Researcher: The target is a DUF7674 domain-containing protein from Kribbella, and the site is a mostly helical surface mixing hydrophobic and charged residues.

Target sequence: MITFAQLPSLLVEWFQSAEEPVRTLIRERPGEGAVLTFGIVSECFWWGIFEPALRVHDVDVIVRCLRVAERLLDEGDQVIQDALVVRVLDYLSDPSWQEVVRLYSGPKA

Starting nanobody: QVQLQESGGGLVQAGGSLRLSCAASGSTGIIDNMGWYRQAPGKQREFVAISTVTMLYYAGSVKGRFTISRDNAKNTVYLQMNSLEPEDTAVYYCNVVHKRKEYWGQGTQVTVSA

The two are predicted to dock like this:
Amino acid sequence: MITFAQLPSLLVEWFQSAEEPVRTLIRERPGEGAVLTFGIVSECFWWGIFEPALRVHDVDVIVRCLRVAERLLDEGDQVIQDALVVRVLDYLSDPSWQEVVRLYSGPKA
Amino acid sequence: QVQLQESGGGLVQAGGSLRLSCAASGSTGIIDNMGWYRQAPGKQREFVAISTVTMLYYAGSVKGRFTISRDNAKNTVYLQMNSLEPEDTAVYYCNVVHKRKEYWGQGTQVTVSA
Repeated sequence: MITFAQLPSLLVEWFQSAEEPVRTLIRERPGEGAVLTFGIVSECFWWGIFEPALRVHDVDVIVRCLRVAERLLDEGDQVIQDALVVRVLDYLSDPSWQEVVRLYSGPKA
Repeated sequence: QVQLQESGGGLVQAGGSLRLSCAASGSTGIIDNMGWYRQAPGKQREFVAISTVTMLYYAGSVKGRFTISRDNAKNTVYLQMNSLEPEDTAVYYCNVVHKRKEYWGQGTQVTVSA
């Protein structure tokens, strides 16, 4: 099981470009504990990586983001799962992304 | 840039109700996410409820007792809290996401006495 405490370092491991955004968010929002996870997922993952990849049709990055989201929904704790639902899956339900998501997603997304 | 003004907290007996409000100002356009989090003494801050552009979503512990709603014309989110229990005692924080950034209110105390 992936815990919310592990997510910031795992995101940087999965996407090296997330290092500065993640470090910045942690520095700017000290003491938030589990709630920082919502910010990490929203600002560093969705707005920082996934949405830009969708906008420019970067298929390799889109597929990696889908696999990361699927893994987090499968292996993440409740904090991670809640954050994914409200800060990623809600946006993916937009009709403009649904065809791309259907084309490249696995069985769990 | 975005300023949040919370109201509606207070002291209430178990079984009672409170309605929290949070008005967001200094923004242009529709705010993506507006929601509520809470922090009880000795616990980490936790998700309570959120209103996105398309959905409402609740933590399991408050489903059926709390109702979130929003007024997009006023950029205001509300939390109707019914059937309050002592375990709902916490500081409740408004949170919004606007133009890719999160903003937090200062919090409002809700105390539920037995």

Modeller: All structures and binding outcomes here are computed, not measured. Numbering runs sequentially along each chain, without an antibody scheme. The binder's framework covers target V35 and F38, CDR2 lies along target D82 to D90, and CDR3 reaches target R29, W47, E51 and R87.

Researcher: The first step swaps in D32M and E102Y. Binder D32 grazes target W47 and Y91, while binder E102 forms salt bridges with target R29 and R87. What is the expected effect?

Modeller: Binding is expected to fall sharply, so the start remains the current lead. No reliable pose emerges. Losing the charge that pairs with two arginines is a plausible cause, though the swaps aren't separated.

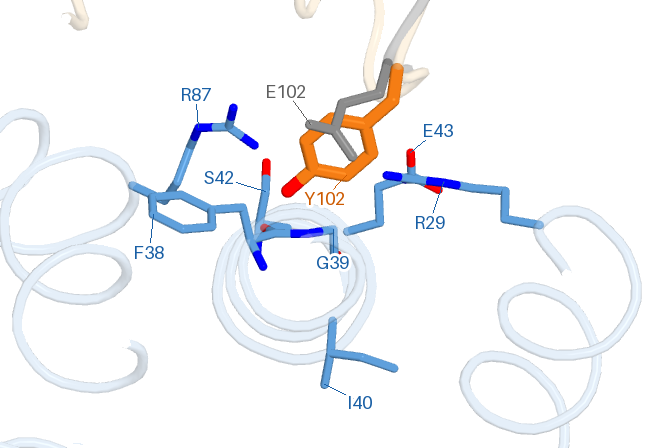
E102Y is overlaid on the starting pose near target R29 and R87, with the old side chain gray, the new orange and target residues blue. Throughout, dashed lines are the polar contacts of just the one model drawn; the text counts only contacts that most of the models share.

Researcher: Next come I50L, T54A, N95D and E102P. Binder I50 rests on target V86, T54 hydrogen-bonds to target D90, N95 to target R87, and E102 bridges the arginines. Is this a stronger binder?

Modeller: No, it is predicted to be far weaker, and its placement is uncertain. Proline removes both the charge and a backbone NH, which may matter, but any of the four could contribute.

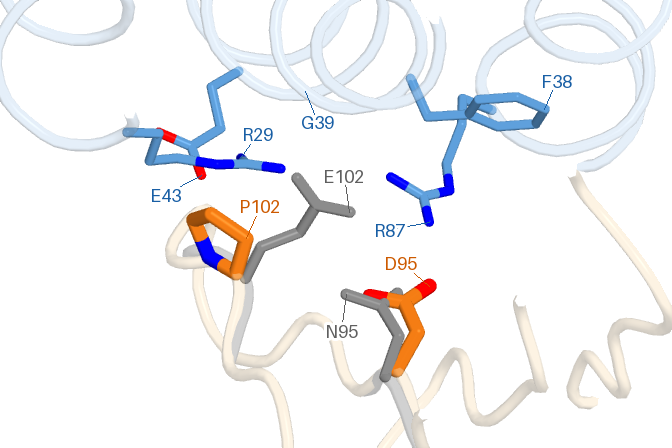
E102P and N95D are overlaid on the starting pose near target R29, E43 and R87.

Researcher: What do I50P and R100K do to the complex? Binder I50 contacts target V86, and R100 lies against target W47 and pairs with target E51.

Modeller: They strengthen it in the model, making this the current lead. P50 only brushes target V86, K100 keeps target W47 without the salt bridge, and binder M55 gains target L89. That hydrophobic contact may help, but the local losses leave the gain poorly explained.

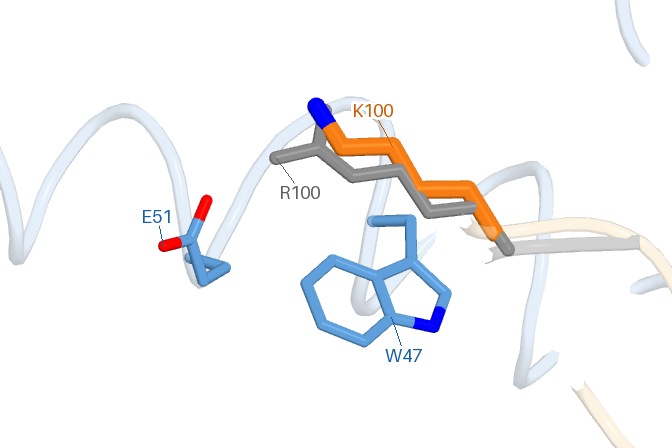
R100K is shown beside target W47 and E51.

Researcher: Binder N33 lightly touches target V86, R87 and Y91, and P50 skims target V86. Will N33Q with P50I engage the target more strongly?

Modeller: No, less strongly, by prediction. The binder adopts a different pose, with Q33 hydrogen-bonding to target E51, R55 and the W47 backbone. Those bonds probably fail to repay leaving the original arrangement.

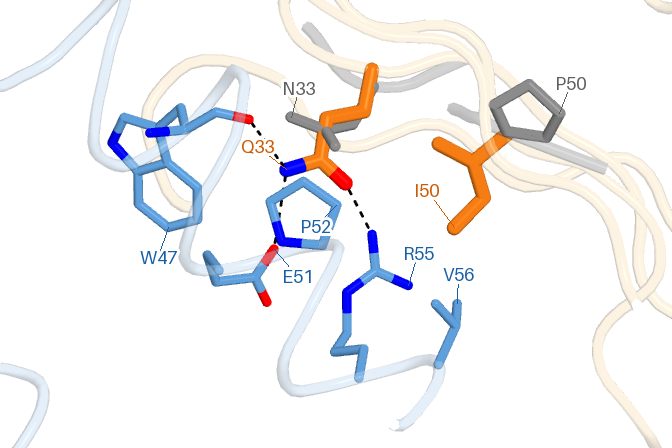
N33Q and P50I appear near target W47, E51 and R55, with the old binder laid onto the new pose.

Researcher: Are D32V, S51L and E102V bad news for binding? Binder D32 leans on target Y91, S51 has no steady partner, and E102 pairs with target R29 and R87.

Modeller: Yes, predicted binding suffers badly, with no dependable pose. Valine cannot form salt bridges, so suspicion again falls on position 102, although position 32 also changes again.

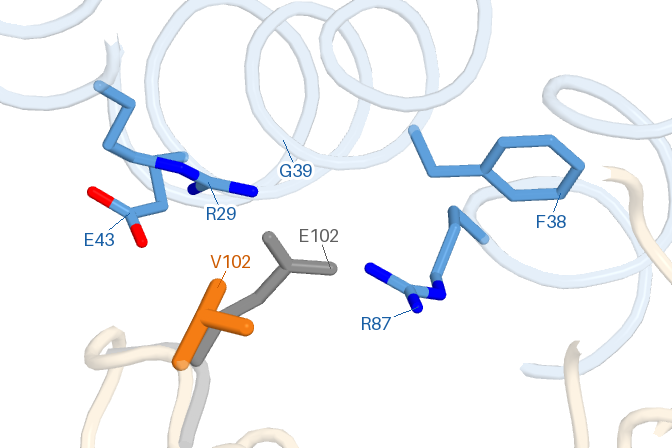
E102V is overlaid on the lead's pose beside target R29 and R87.

Researcher: Do P50I, V53S and K100R tighten or loosen the modelled complex? Binder P50 grazes target V86, V53 has no regular contact, and K100 sits against target W47.

Modeller: They loosen it. I50 settles on target V86 and R100 keeps target W47. Binder Q44 gains target G33, but D32 loses target Y91 and M55 loses target L89, which may outweigh the gains.

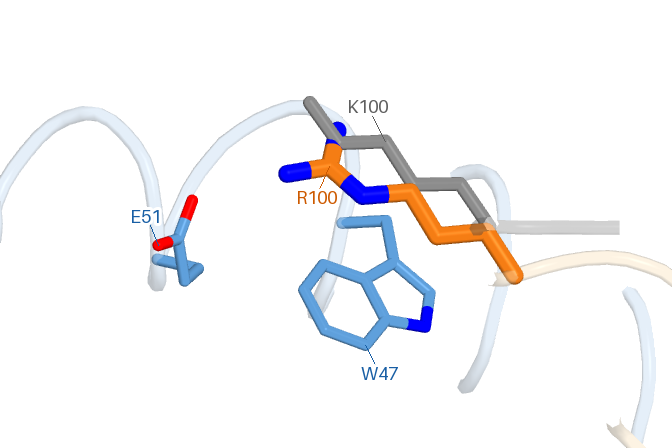
K100R is shown with target W47 and E51.

Researcher: Binder T52 contacts target D90, while Y57 hydrogen-bonds to target D82 and rests on target V85. What should T52K with Y57F do?

Modeller: They are expected to diminish binding greatly, and no trustworthy pose results. Phenylalanine lacks tyrosine's hydrogen-bonding hydroxyl, and lysine may fit poorly in threonine's space. Either could be responsible.

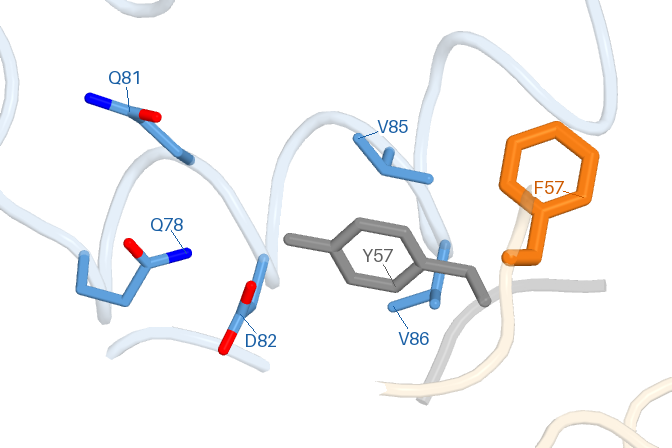
Y57F is shown near target D82, V85 and V86.

Researcher: Take D32N, T52R, M55F and Y57K. Binder D32 touches target Y91, T52 meets target D90, M55 covers target V85, L89 and D90, and Y57 holds target D82 and V85. Is this variant stronger?

Modeller: No, it is computed to be weaker. R52 forms a salt bridge with target D90 and F55 contacts target L89 and S93. However, K57 loses target D82, N32 leaves target Y91, and binder Y37 loses target V35. One new charge pair apparently cannot compensate.

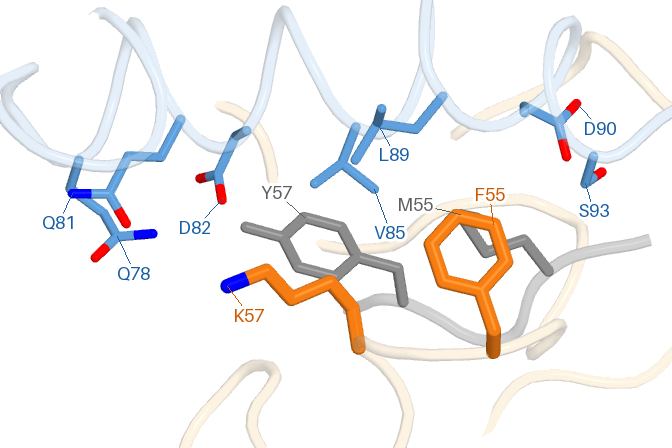
Y57K and M55F are shown among target D82, V85, L89 and S93.

Researcher: How do D32M, Y57R and K100S affect the complex? The old residues' main partners are target Y91, D82 and W47, respectively.

Modeller: They weaken the predicted complex severely, leaving its geometry unresolved. Arginine could in principle pair with target D82, but position 57 may need tyrosine's shape, and serine may be too short to reach target W47.

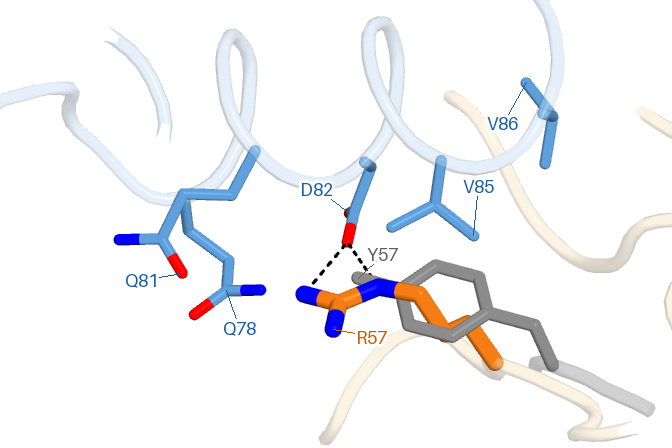
Y57R is shown beside target D82, V85 and V86.

Researcher: Binder D32 rests on target Y91, and V97 brushes target S42, W47, R87 and Y91. Will D32F and V97Y give a firmer hold?

Modeller: No, a far weaker one is predicted, without a credible pose. With four target residues already around position 97, tyrosine may be too bulky, though D32F could share the blame.

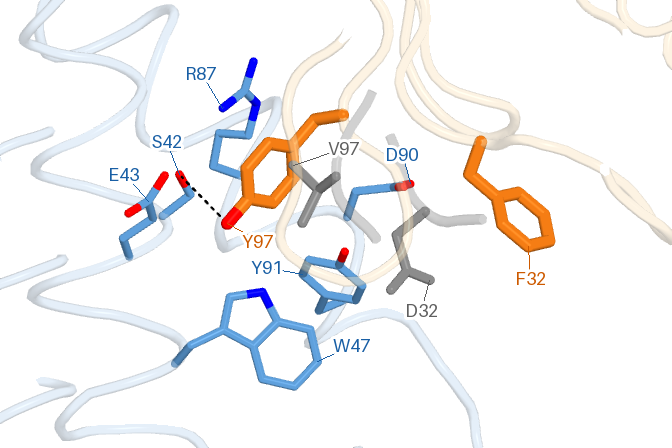
V97Y and D32F are shown near target W47, R87 and Y91.

Researcher: Are S51Y, T52Y, T54E and M55E trouble for binding? Binder S51 has no stable contact, T52 meets target D90, T54 grazes it, and M55 spans target V85, L89 and D90.

Modeller: Yes, modelled binding drops steeply, and the contacts cannot be assigned. Two glutamates near target D90 probably repel it, and one displaces a hydrophobic side chain.

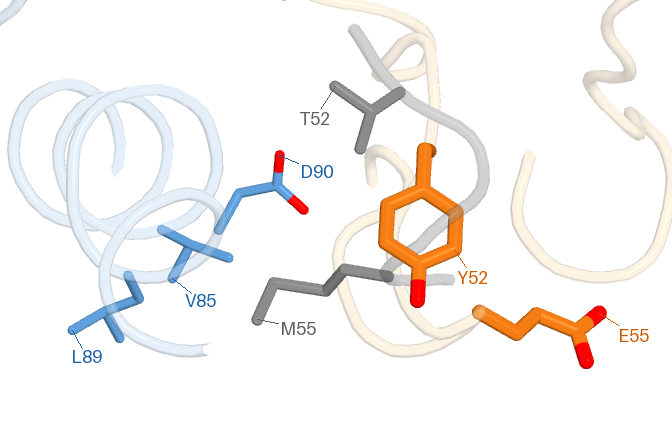
M55E and T52Y are overlaid on the lead's pose by target V85, L89 and D90.

Researcher: Binder H98 has no steady partner, and E102 pairs with target R29 and R87. Do H98Y and E102D tighten or loosen things?

Modeller: They tighten the modelled complex, which becomes the current lead. D102 keeps both salt bridges and presses against target R29, while Y98 makes no lasting contact. Binder K101 gains a salt bridge to target E43, though D32 loses target Y91. Keeping the acid while adding a charge pair may explain it.

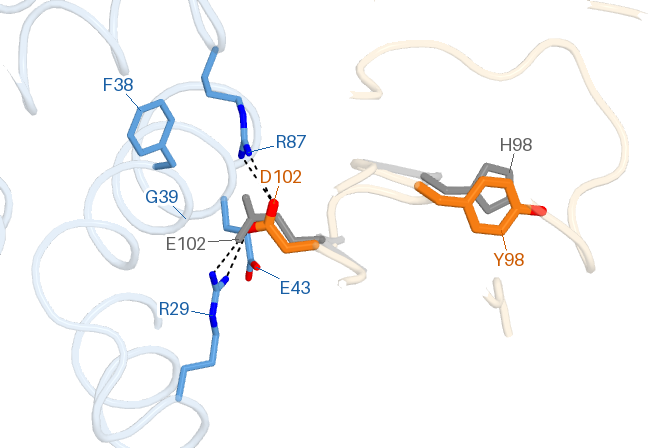
E102D and H98Y are shown with target R29, E43 and R87.

Researcher: What is expected from P50I, K99S and K100R? Binder P50 and K99 have no steady contacts in this lead, and K100 lies on target W47.

Modeller: They are expected to enhance binding, and all carry forward. I50 nestles against target F38 and V86, R100 keeps target W47, and S99 has no partner. Binder D32 hydrogen-bonds to target Y91, while F47 loses target V86. P50I and K100R fare worse alongside V53S on the earlier lead, so their value seems to depend on context.

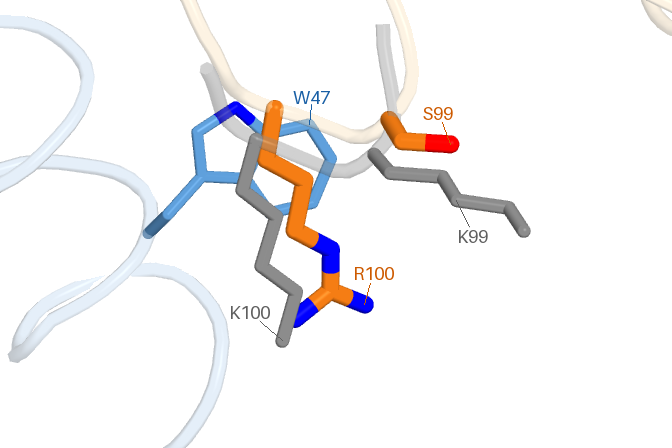
K100R and K99S are shown with target W47.

Researcher: Now T28G, N33Q, T54N and D102E. Binder T28 has no regular contact, N33 hydrogen-bonds to target R87, T54 to target D90, and D102 bridges target R29 and R87. What happens to the complex?

Modeller: It strengthens in the prediction and becomes the current lead. Q33 hydrogen-bonds to target R87, Y91 and the V86 backbone, and N54 to target S93 and D90, including the latter's backbone. E102 keeps both bridges, and G28 stays uninvolved. Binder R100 regains target E51 as K101 loses target E43. The wider hydrogen-bond network probably helps, though no swap is isolated.

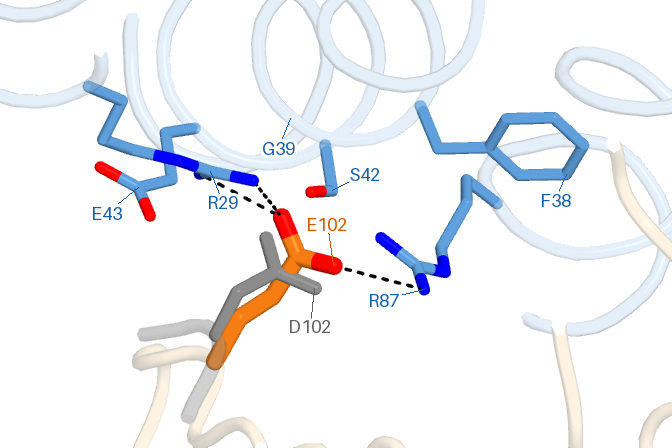
D102E is shown near target R29, E43 and R87.

Researcher: Binder N54 bonds to target D90 and S93, and Y57 covers target D82, V85 and V86. Will N54T and Y57E engage more strongly?

Modeller: No, far less strongly in the model, with no settled pose. Earlier leads carry T54, so the likelier culprit is glutamate, which removes the ring and puts negative charge beside target D82.

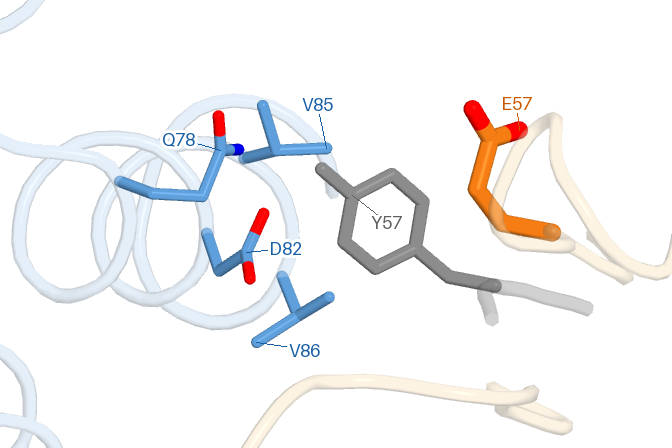
Y57E is shown near target D82, V85 and V86.

Researcher: Do I50F and N95Q hurt? Binder I50 sits against target F38 and V86, and N95 just reaches target R87.

Modeller: Yes, predicted binding suffers greatly. Q95 hydrogen-bonds to target R87, but F50 loses target F38, binder D32 loses packing against target Y91, and N54 loses part of its hold on target D90. The larger side chains may disturb their neighbours' fit.

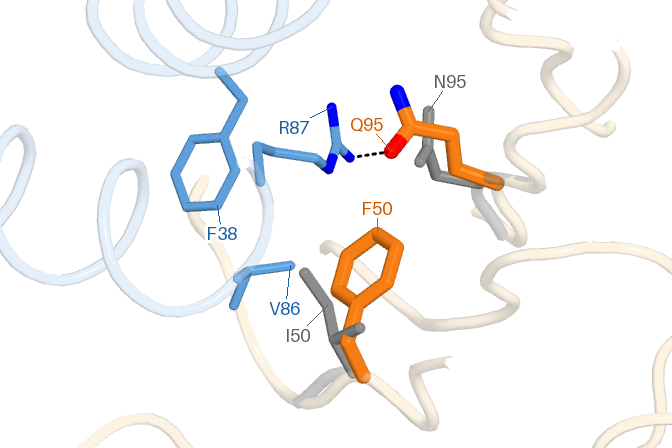
I50F and N95Q are shown with target F38, V86 and R87.

Researcher: Which design comes out best?

Modeller: The current lead, predicted to bind far better than the start. Its net changes are T28G, N33Q, T54N, H98Y and K99S.

Its sequence: QVQLQESGGGLVQAGGSLRLSCAASGSGGIIDQMGWYRQAPGKQREFVAISTVNMLYYAGSVKGRFTISRDNAKNTVYLQMNSLEPEDTAVYYCNVVYSRKEYWGQGTQVTVSA

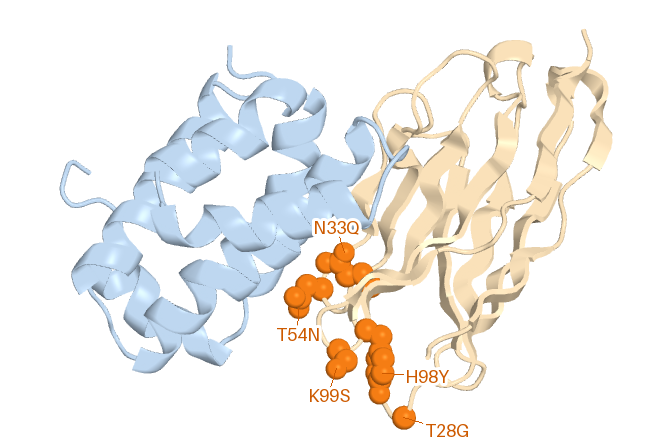
The final complex shows the target in pale blue and the binder in pale orange, with side chains changed from the start as orange spheres.

Researcher: What does this target want from a binder?

Modeller: The predictions favor a hydrophobic centre, with binder Y37, F47, I50 and W104 covering target V35, F38 and V86, and M55 on target V85. Around it, they favor glutamate or aspartate at 102 for target R29 and R87, tyrosine at 57 for target D82, and a long basic side chain at 100 against target W47. Neutral amides, Q33 and N54, suit the polar groups around target R87, D90 and Y91.

They disfavor removing the acid at 102, replacing binder Y57 or D32, adding CDR2 acids opposite target D82 or D90, and placing aromatics at 50 or 97. Every step combines swaps, so each single-position preference remains an inference.